A nanobody against general stress protein 18

Our target is general stress protein 18, or possibly one domain of it. The site combines a helical face, running from Gln26 to Ile37, with neighbouring strands and loops.

Wait for no bench data here: every structure and every effect on binding is a computed prediction, not a measurement.

The target sequence: MTENANQNAPLTGKTVAFLATNGVEQVELTSPWEAVIAAGATPVLVSPESGTITAMQSDWDHGESFDVNTTVKDAKAEDFDGLVMPGGTLNADAMRVNKDAQAFVRAFFEQHKPVAAICHAPWTLIEAGVVEGRRLTSYPSLKTDLKNAGAQWVDEEVVVDNGLTTSRSPDDLDAFNAKVVEELSEGKHEDQTA

The starting nanobody: QVQLVESGGGSVQAGGSLRLSCAASGYTIAIHVMGWFRQAPGKEREGVAALRTRSGSTYYADSVKGRFTVSLDNAKNTVYLQMNSLKPEDTALYYCAASVYLYVISDDENYYNYWGQGTQVTVSA

Predicted starting complex, target first:
């Protein structure tokens, strides 16, 4: 029988990295951020940028600007219990070619830690080389990219594969957030590998 | 994960000044906002001043504008409240608070995740 998590604060004492840069889809950052706070965790904004990042809303409208807690170059996966990667087309496109981001992401897989990615964020998972053989989803426009990278792409609002949680778009955030909290409370997954 | 320790409270006559300090320790990299609340005897706790730790944006309650100044020494992870022109109605237990919320600077205590134990300020007529 699986031991039940504390329903009020199942993530007490946990620290969660959120990897994002300019162009992040605002609600895909703020919604899971608030969900992990509500569950007792401490979120941290990790970015290639050192000052602030500006979010987008539906890829066309500027959203809020957010203060970066630490740069991805300075961040160490060892200091976090899990990783959340919001989408946004501009964010994901810039992120996927950042070598420090690729290494940071890959380290969570090597350490068997929960990773969650939504929307276009799986572009960075492709570049980090961690999707082959994985069952996952994404924003639909990434389907062929992910299949060509060796993933089993499925059209579901949330997919969990050995500590990797993925979802498609803001409409999926309720399901995404619930699984993010659940996977973080379970902790490491030995089959979560690079 | 974050601990907050206030200091600098005490007694002063009306018209005087005090400077409160709040030292943050532990996982302070996660903090986005630091602020001050106060609770007078028999009253609800109320927001006094707050600041976003990286951008420097500030908030002040109307009752303290022009008299109180909040500031931050990033190197020491210490927020200050300079209280000038003190009045008897400023008498209260003053709490330091910290928030990990991304974009909210607020007088609503529900947006603050960590709290100090408080330091007493007493202003005599």

Numbering is sequential along each chain, not by an antibody scheme. Each mutant is compared with the parent sequence, the best design up to that point.

1. We begin with arginine in place of the binder's Leu102, in CDR3. Predicted affinity is far lower, and the mutant has no reliable pose. Leucine rests against the target's Leu29, Trp33 and Phe66, a hydrophobic patch that probably accommodates a charge poorly.

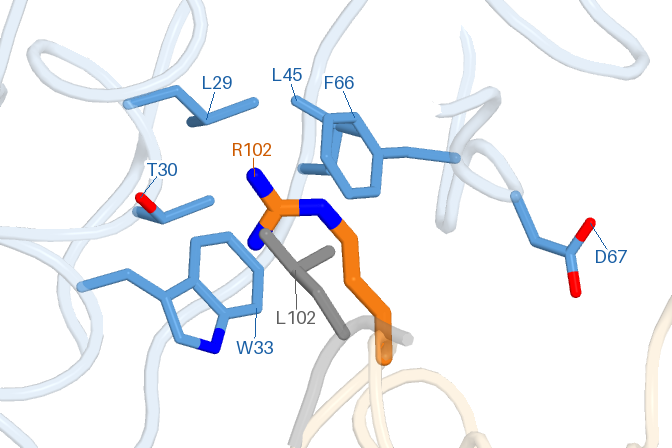
Arginine in place of Leu102, overlaid on the parent's pose near target Leu29, Trp33 and Phe66, with the old side chain gray, the new one orange and the target blue. The close-ups each come from a single predicted structure, whose polar contacts are dashed; some don't hold up in repeat predictions, and the text doesn't count them.

2. Next come asparagine in place of Arg52 and leucine in place of Tyr101. The pair scores far below the parent, with no dependable placement. Arg52 forms a salt bridge with target Asp67, which neutral asparagine cannot, while Tyr101 lies against target Glu34 and Ile37. Either substitution could be responsible.

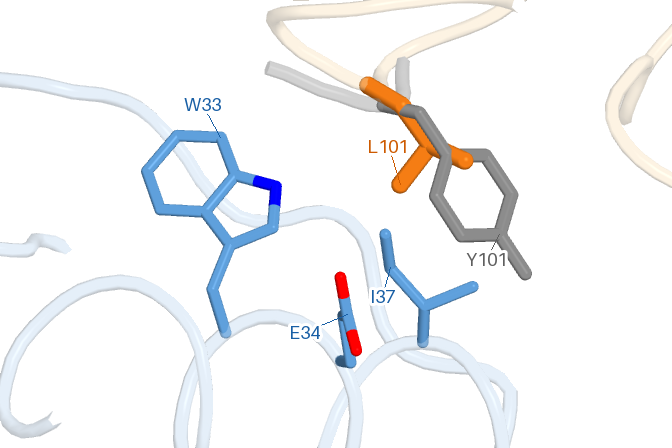
Leucine in place of Tyr101, overlaid on the parent's pose beside target Trp33, Glu34 and Ile37.

3. With threonine in place of His32 and tyrosine in place of Arg54, the mutant is greatly inferior by the score, and its pose is uncertain. Both original residues touch target Asp67; His32 also hydrogen-bonds to Asn69, and Arg54 to the Val68 backbone. Disturbing this polar network is a plausible cause.

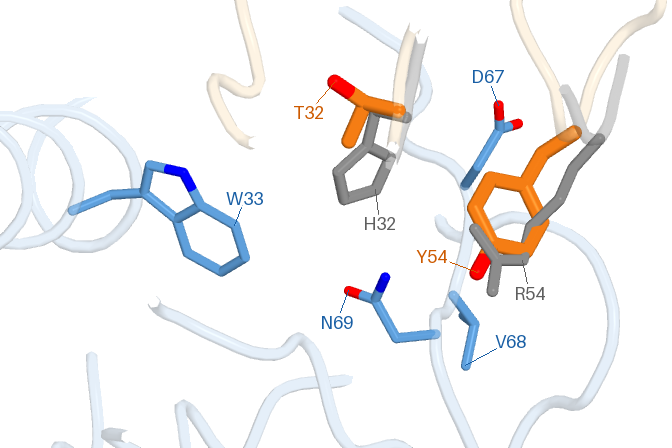
Threonine and tyrosine in place of His32 and Arg54, overlaid on the parent's pose near target Asp67, Val68 and Asn69.

4. In CDR1, we put leucine in place of Tyr27. Predicted affinity is much lower, and no convincing complex emerges. Tyrosine spans the target's Thr15, Thr42 and Val44, a strand surface that a smaller, nonaromatic side chain may fail to cover.

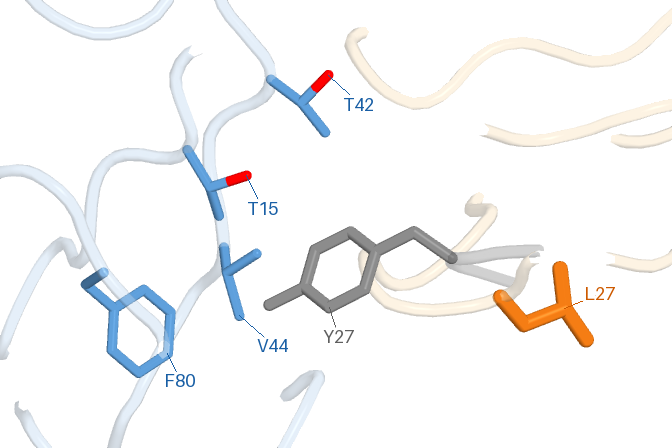
Leucine in place of Tyr27, overlaid on the parent's pose by target Thr15, Thr42 and Val44.

5. Now take valine in place of Tyr27, with leucine in place of His32. This scores far below the parent, again without a settled pose. Valine is smaller still, and leucine cannot make histidine's hydrogen bond to target Asn69, so both may contribute.

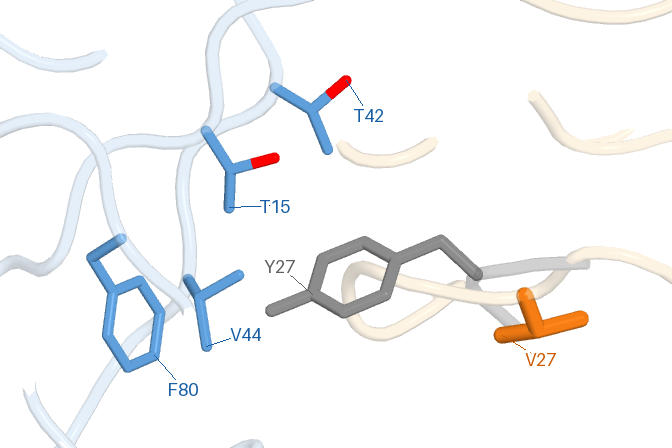
Valine in place of Tyr27, overlaid on the parent's pose by target Thr15, Thr42 and Val44.

6. Phenylalanine in place of Leu102 is far inferior by the score and leaves the binding pose unresolved. The ring is hydrophobic, so that property alone seems insufficient against target Leu29, Trp33 and Phe66. Shape probably matters too.

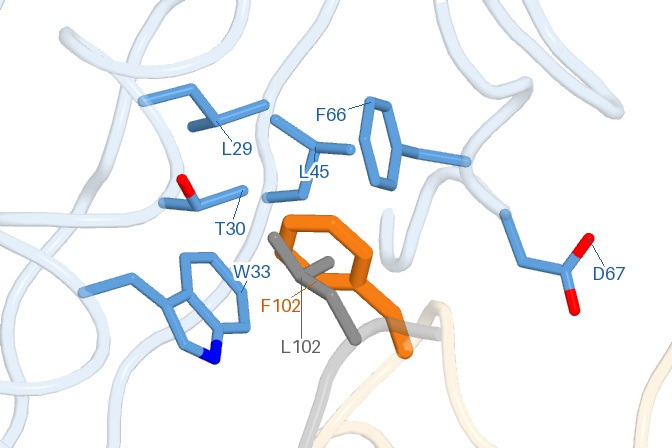
Phenylalanine in place of Leu102, with target Leu29, Trp33 and Phe66.

7. With tyrosine in place of Leu102, predicted affinity is also far lower, and the placement is unreliable. All three larger residues tried here fare alike, suggesting limited room in leucine's hydrophobic niche.

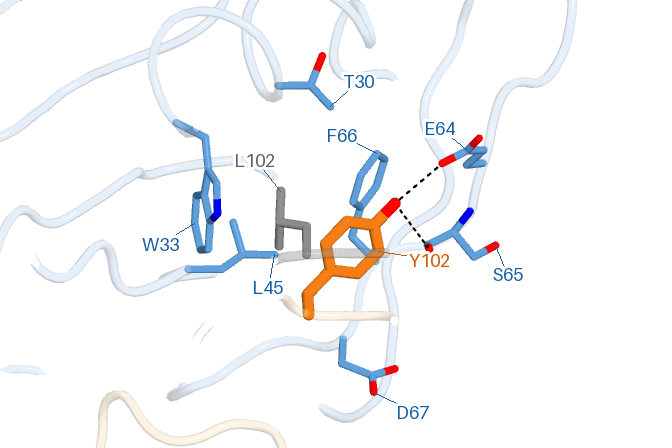
Tyrosine in place of Leu102, with target Trp33, Phe66 and Asp67.

8. Proline in place of Val100 scores far below the parent and yields no trustworthy pose. Valine touches target Ile37, and its backbone hydrogen-bonds to Trp33. Proline's ring restricts the backbone, which may distort this part of CDR3.

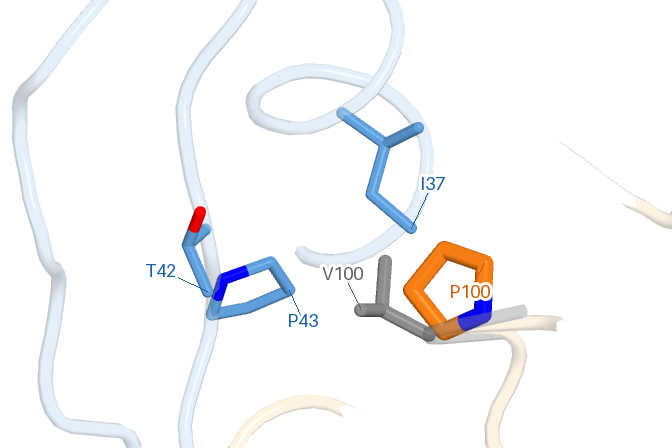
Proline in place of Val100, with target Ile37, Thr42 and Pro43.

9. Proline in place of Leu102 is inferior by the score, though less severely. It keeps contact with target Trp33 and Phe66 and adds a backbone-to-backbone hydrogen bond with Asp67. However, it no longer reaches Leu29, and the binder's Val100 loses its bond to Trp33. A compact residue apparently fits but fills the niche less well.

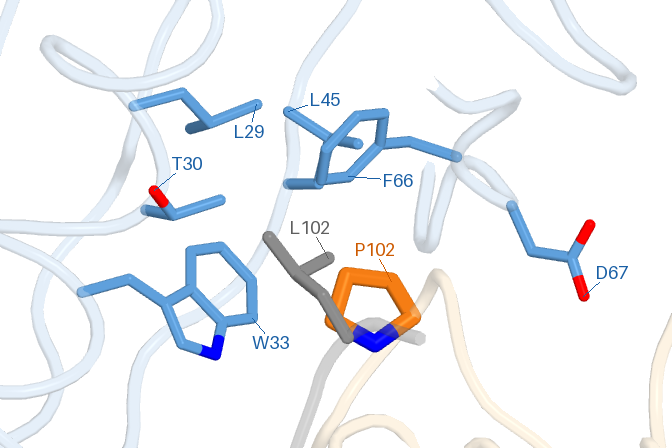
Proline in place of Leu102, with target Leu29, Trp33, Phe66 and Asp67.

10. With histidine in place of Tyr114, predicted affinity is lower. Tyrosine hydrogen-bonds to target Thr42, whereas histidine makes no lasting contact, perhaps because it is shorter. The starting design is still the parent sequence.

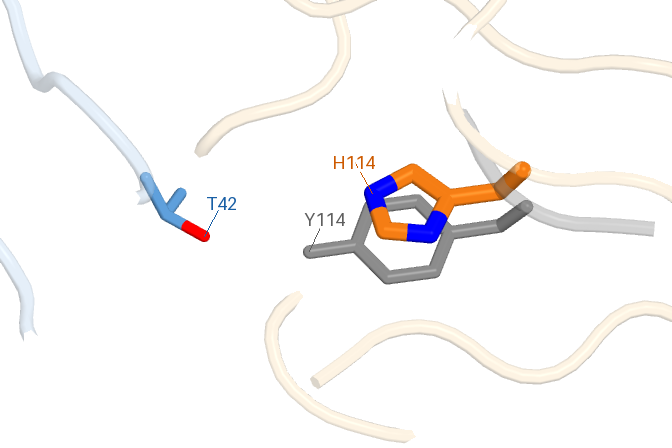
Histidine in place of Tyr114, with target Thr42.

11. Arginine in place of Tyr103 scores above the parent. It retains the packing against target Thr30 and Phe66, and trades a hydrogen bond to Glu34 for a salt bridge with Glu64. Its long stem and charged tip seem to suit a nonpolar surface bordered by acid. This mutant becomes the parent sequence.

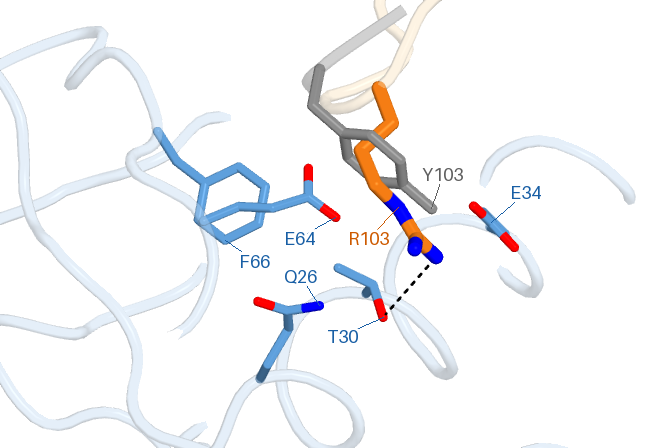
Arginine in place of Tyr103, with target Thr30, Glu34, Glu64 and Phe66.

12. Glutamate in place of Arg54, together with phenylalanine in place of Tyr101, gives much lower predicted affinity. Glutamate touches target Gly51 and, like the arginine, Asp67, where like charges may now repel. Phenylalanine keeps target Ile37 but loses Glu34. Elsewhere, the binder's Ile29 gains packing on Asn69 while Tyr27 loses Thr42. We cannot apportion the blame, and both substitutions are dropped.

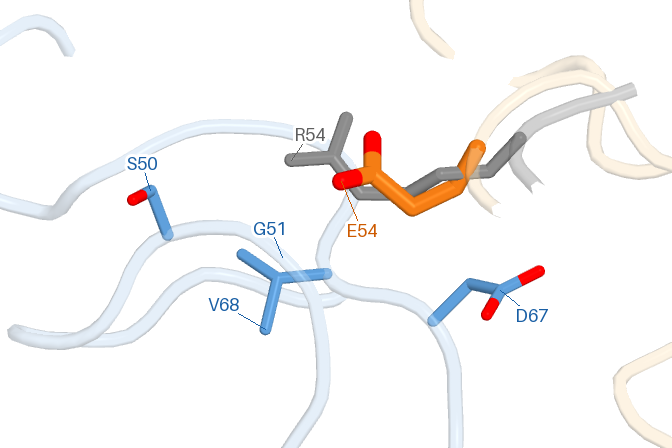
Glutamate in place of Arg54, with target Gly51, Asp67 and Val68.

13. Arginine in place of Ser55, in CDR2, is superior by the score. Serine has no consistent target contact. Arginine reaches Thr52 and Asp67, forming a salt bridge with the latter and a hydrogen bond to the Ser65 backbone; the binder's Ile29 also gains packing on Asn69. Added reach and complementary charge are the likely reasons, and we carry this forward.

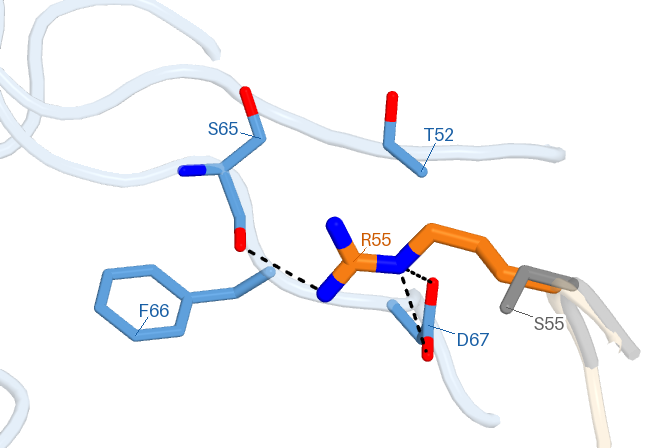
Arginine in place of Ser55, with target Thr52, Ser65 and Asp67.

14. With leucine in place of Ile31 and isoleucine in place of Val100, predicted affinity is higher. Position 31 only grazes target Asn69, before and after. Isoleucine preserves valine's contacts with Trp33 and Ile37 and extends to Thr42. Packing on Asn69 passes from the binder's Ile29 to Arg54, while hydrogen bonds from Arg54 to Val68 and Tyr114 to Thr42 disappear. Fuller packing may help, but the contacts are mixed and neither substitution is tested alone. Both enter the parent sequence.

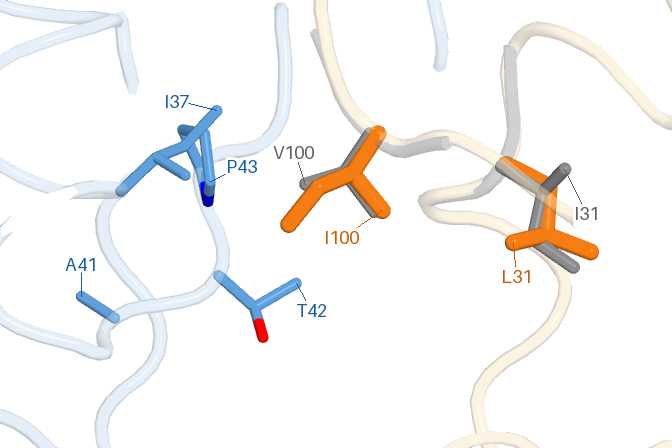
Isoleucine in place of Val100 and leucine in place of Ile31, with target Ile37, Thr42 and Pro43.

15. Threonine in place of Leu31, with phenylalanine in place of Arg55, scores far below the parent and has no credible pose. Leu31 hardly meets the target, whereas phenylalanine cannot replace arginine's salt bridge to Asp67. That loss is the likelier cause, though it is not isolated.

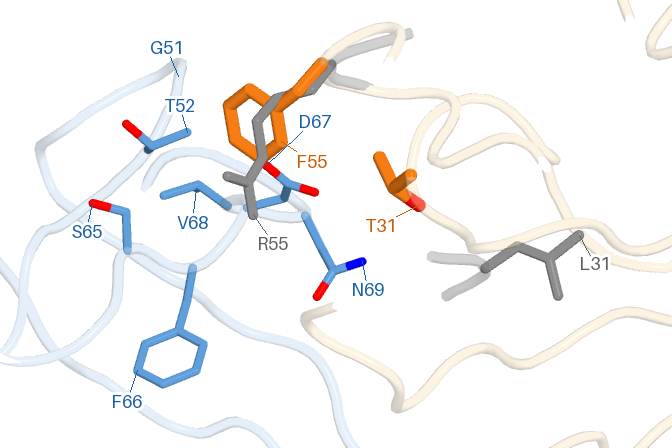
Threonine and phenylalanine in place of Leu31 and Arg55, overlaid on the parent's pose near target Thr52, Asp67 and Asn69.

The best design is mutant 14, carrying Leu31, Arg55, Ile100 and Arg103. It scores far above the start, and its interface is predicted with confidence.

Its sequence: QVQLVESGGGSVQAGGSLRLSCAASGYTIALHVMGWFRQAPGKEREGVAALRTRRGSTYYADSVKGRFTVSLDNAKNTVYLQMNSLKPEDTALYYCAASIYLRVISDDENYYNYWGQGTQVTVSA

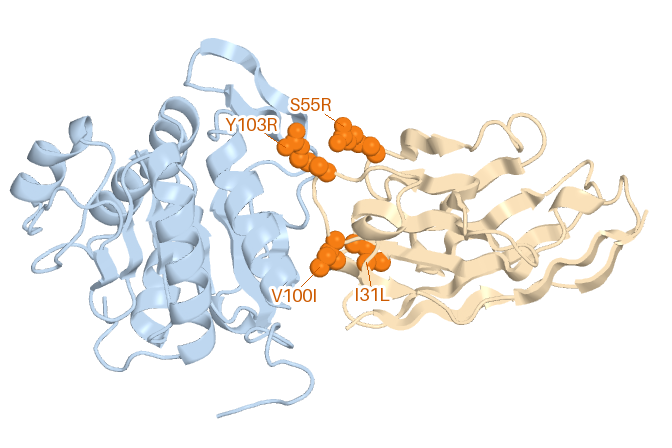
The final complex, with the target pale blue, the binder pale orange and side chains that differ from the start as orange spheres.

So what does this target want? The predictions favor positive charge facing its acids: binder arginines at 52 and 55 for Asp67, and at 103 for Glu64. They favor aliphatic packing along the helix, with Leu102 against target Leu29, Trp33 and Phe66, and isoleucine or valine at 100 against Ile37. On the strands, they favor the broad ring of the binder's Tyr27, and Tyr114 is preferred over histidine.

The binder's His32, Arg54 and Tyr101 also look worth keeping, although each is changed only in pairs. The predictions argue against bulk or charge at 102, proline at 100 or 102, a smaller residue at 27 and, more tentatively, removing positive charge near the target's Asp67.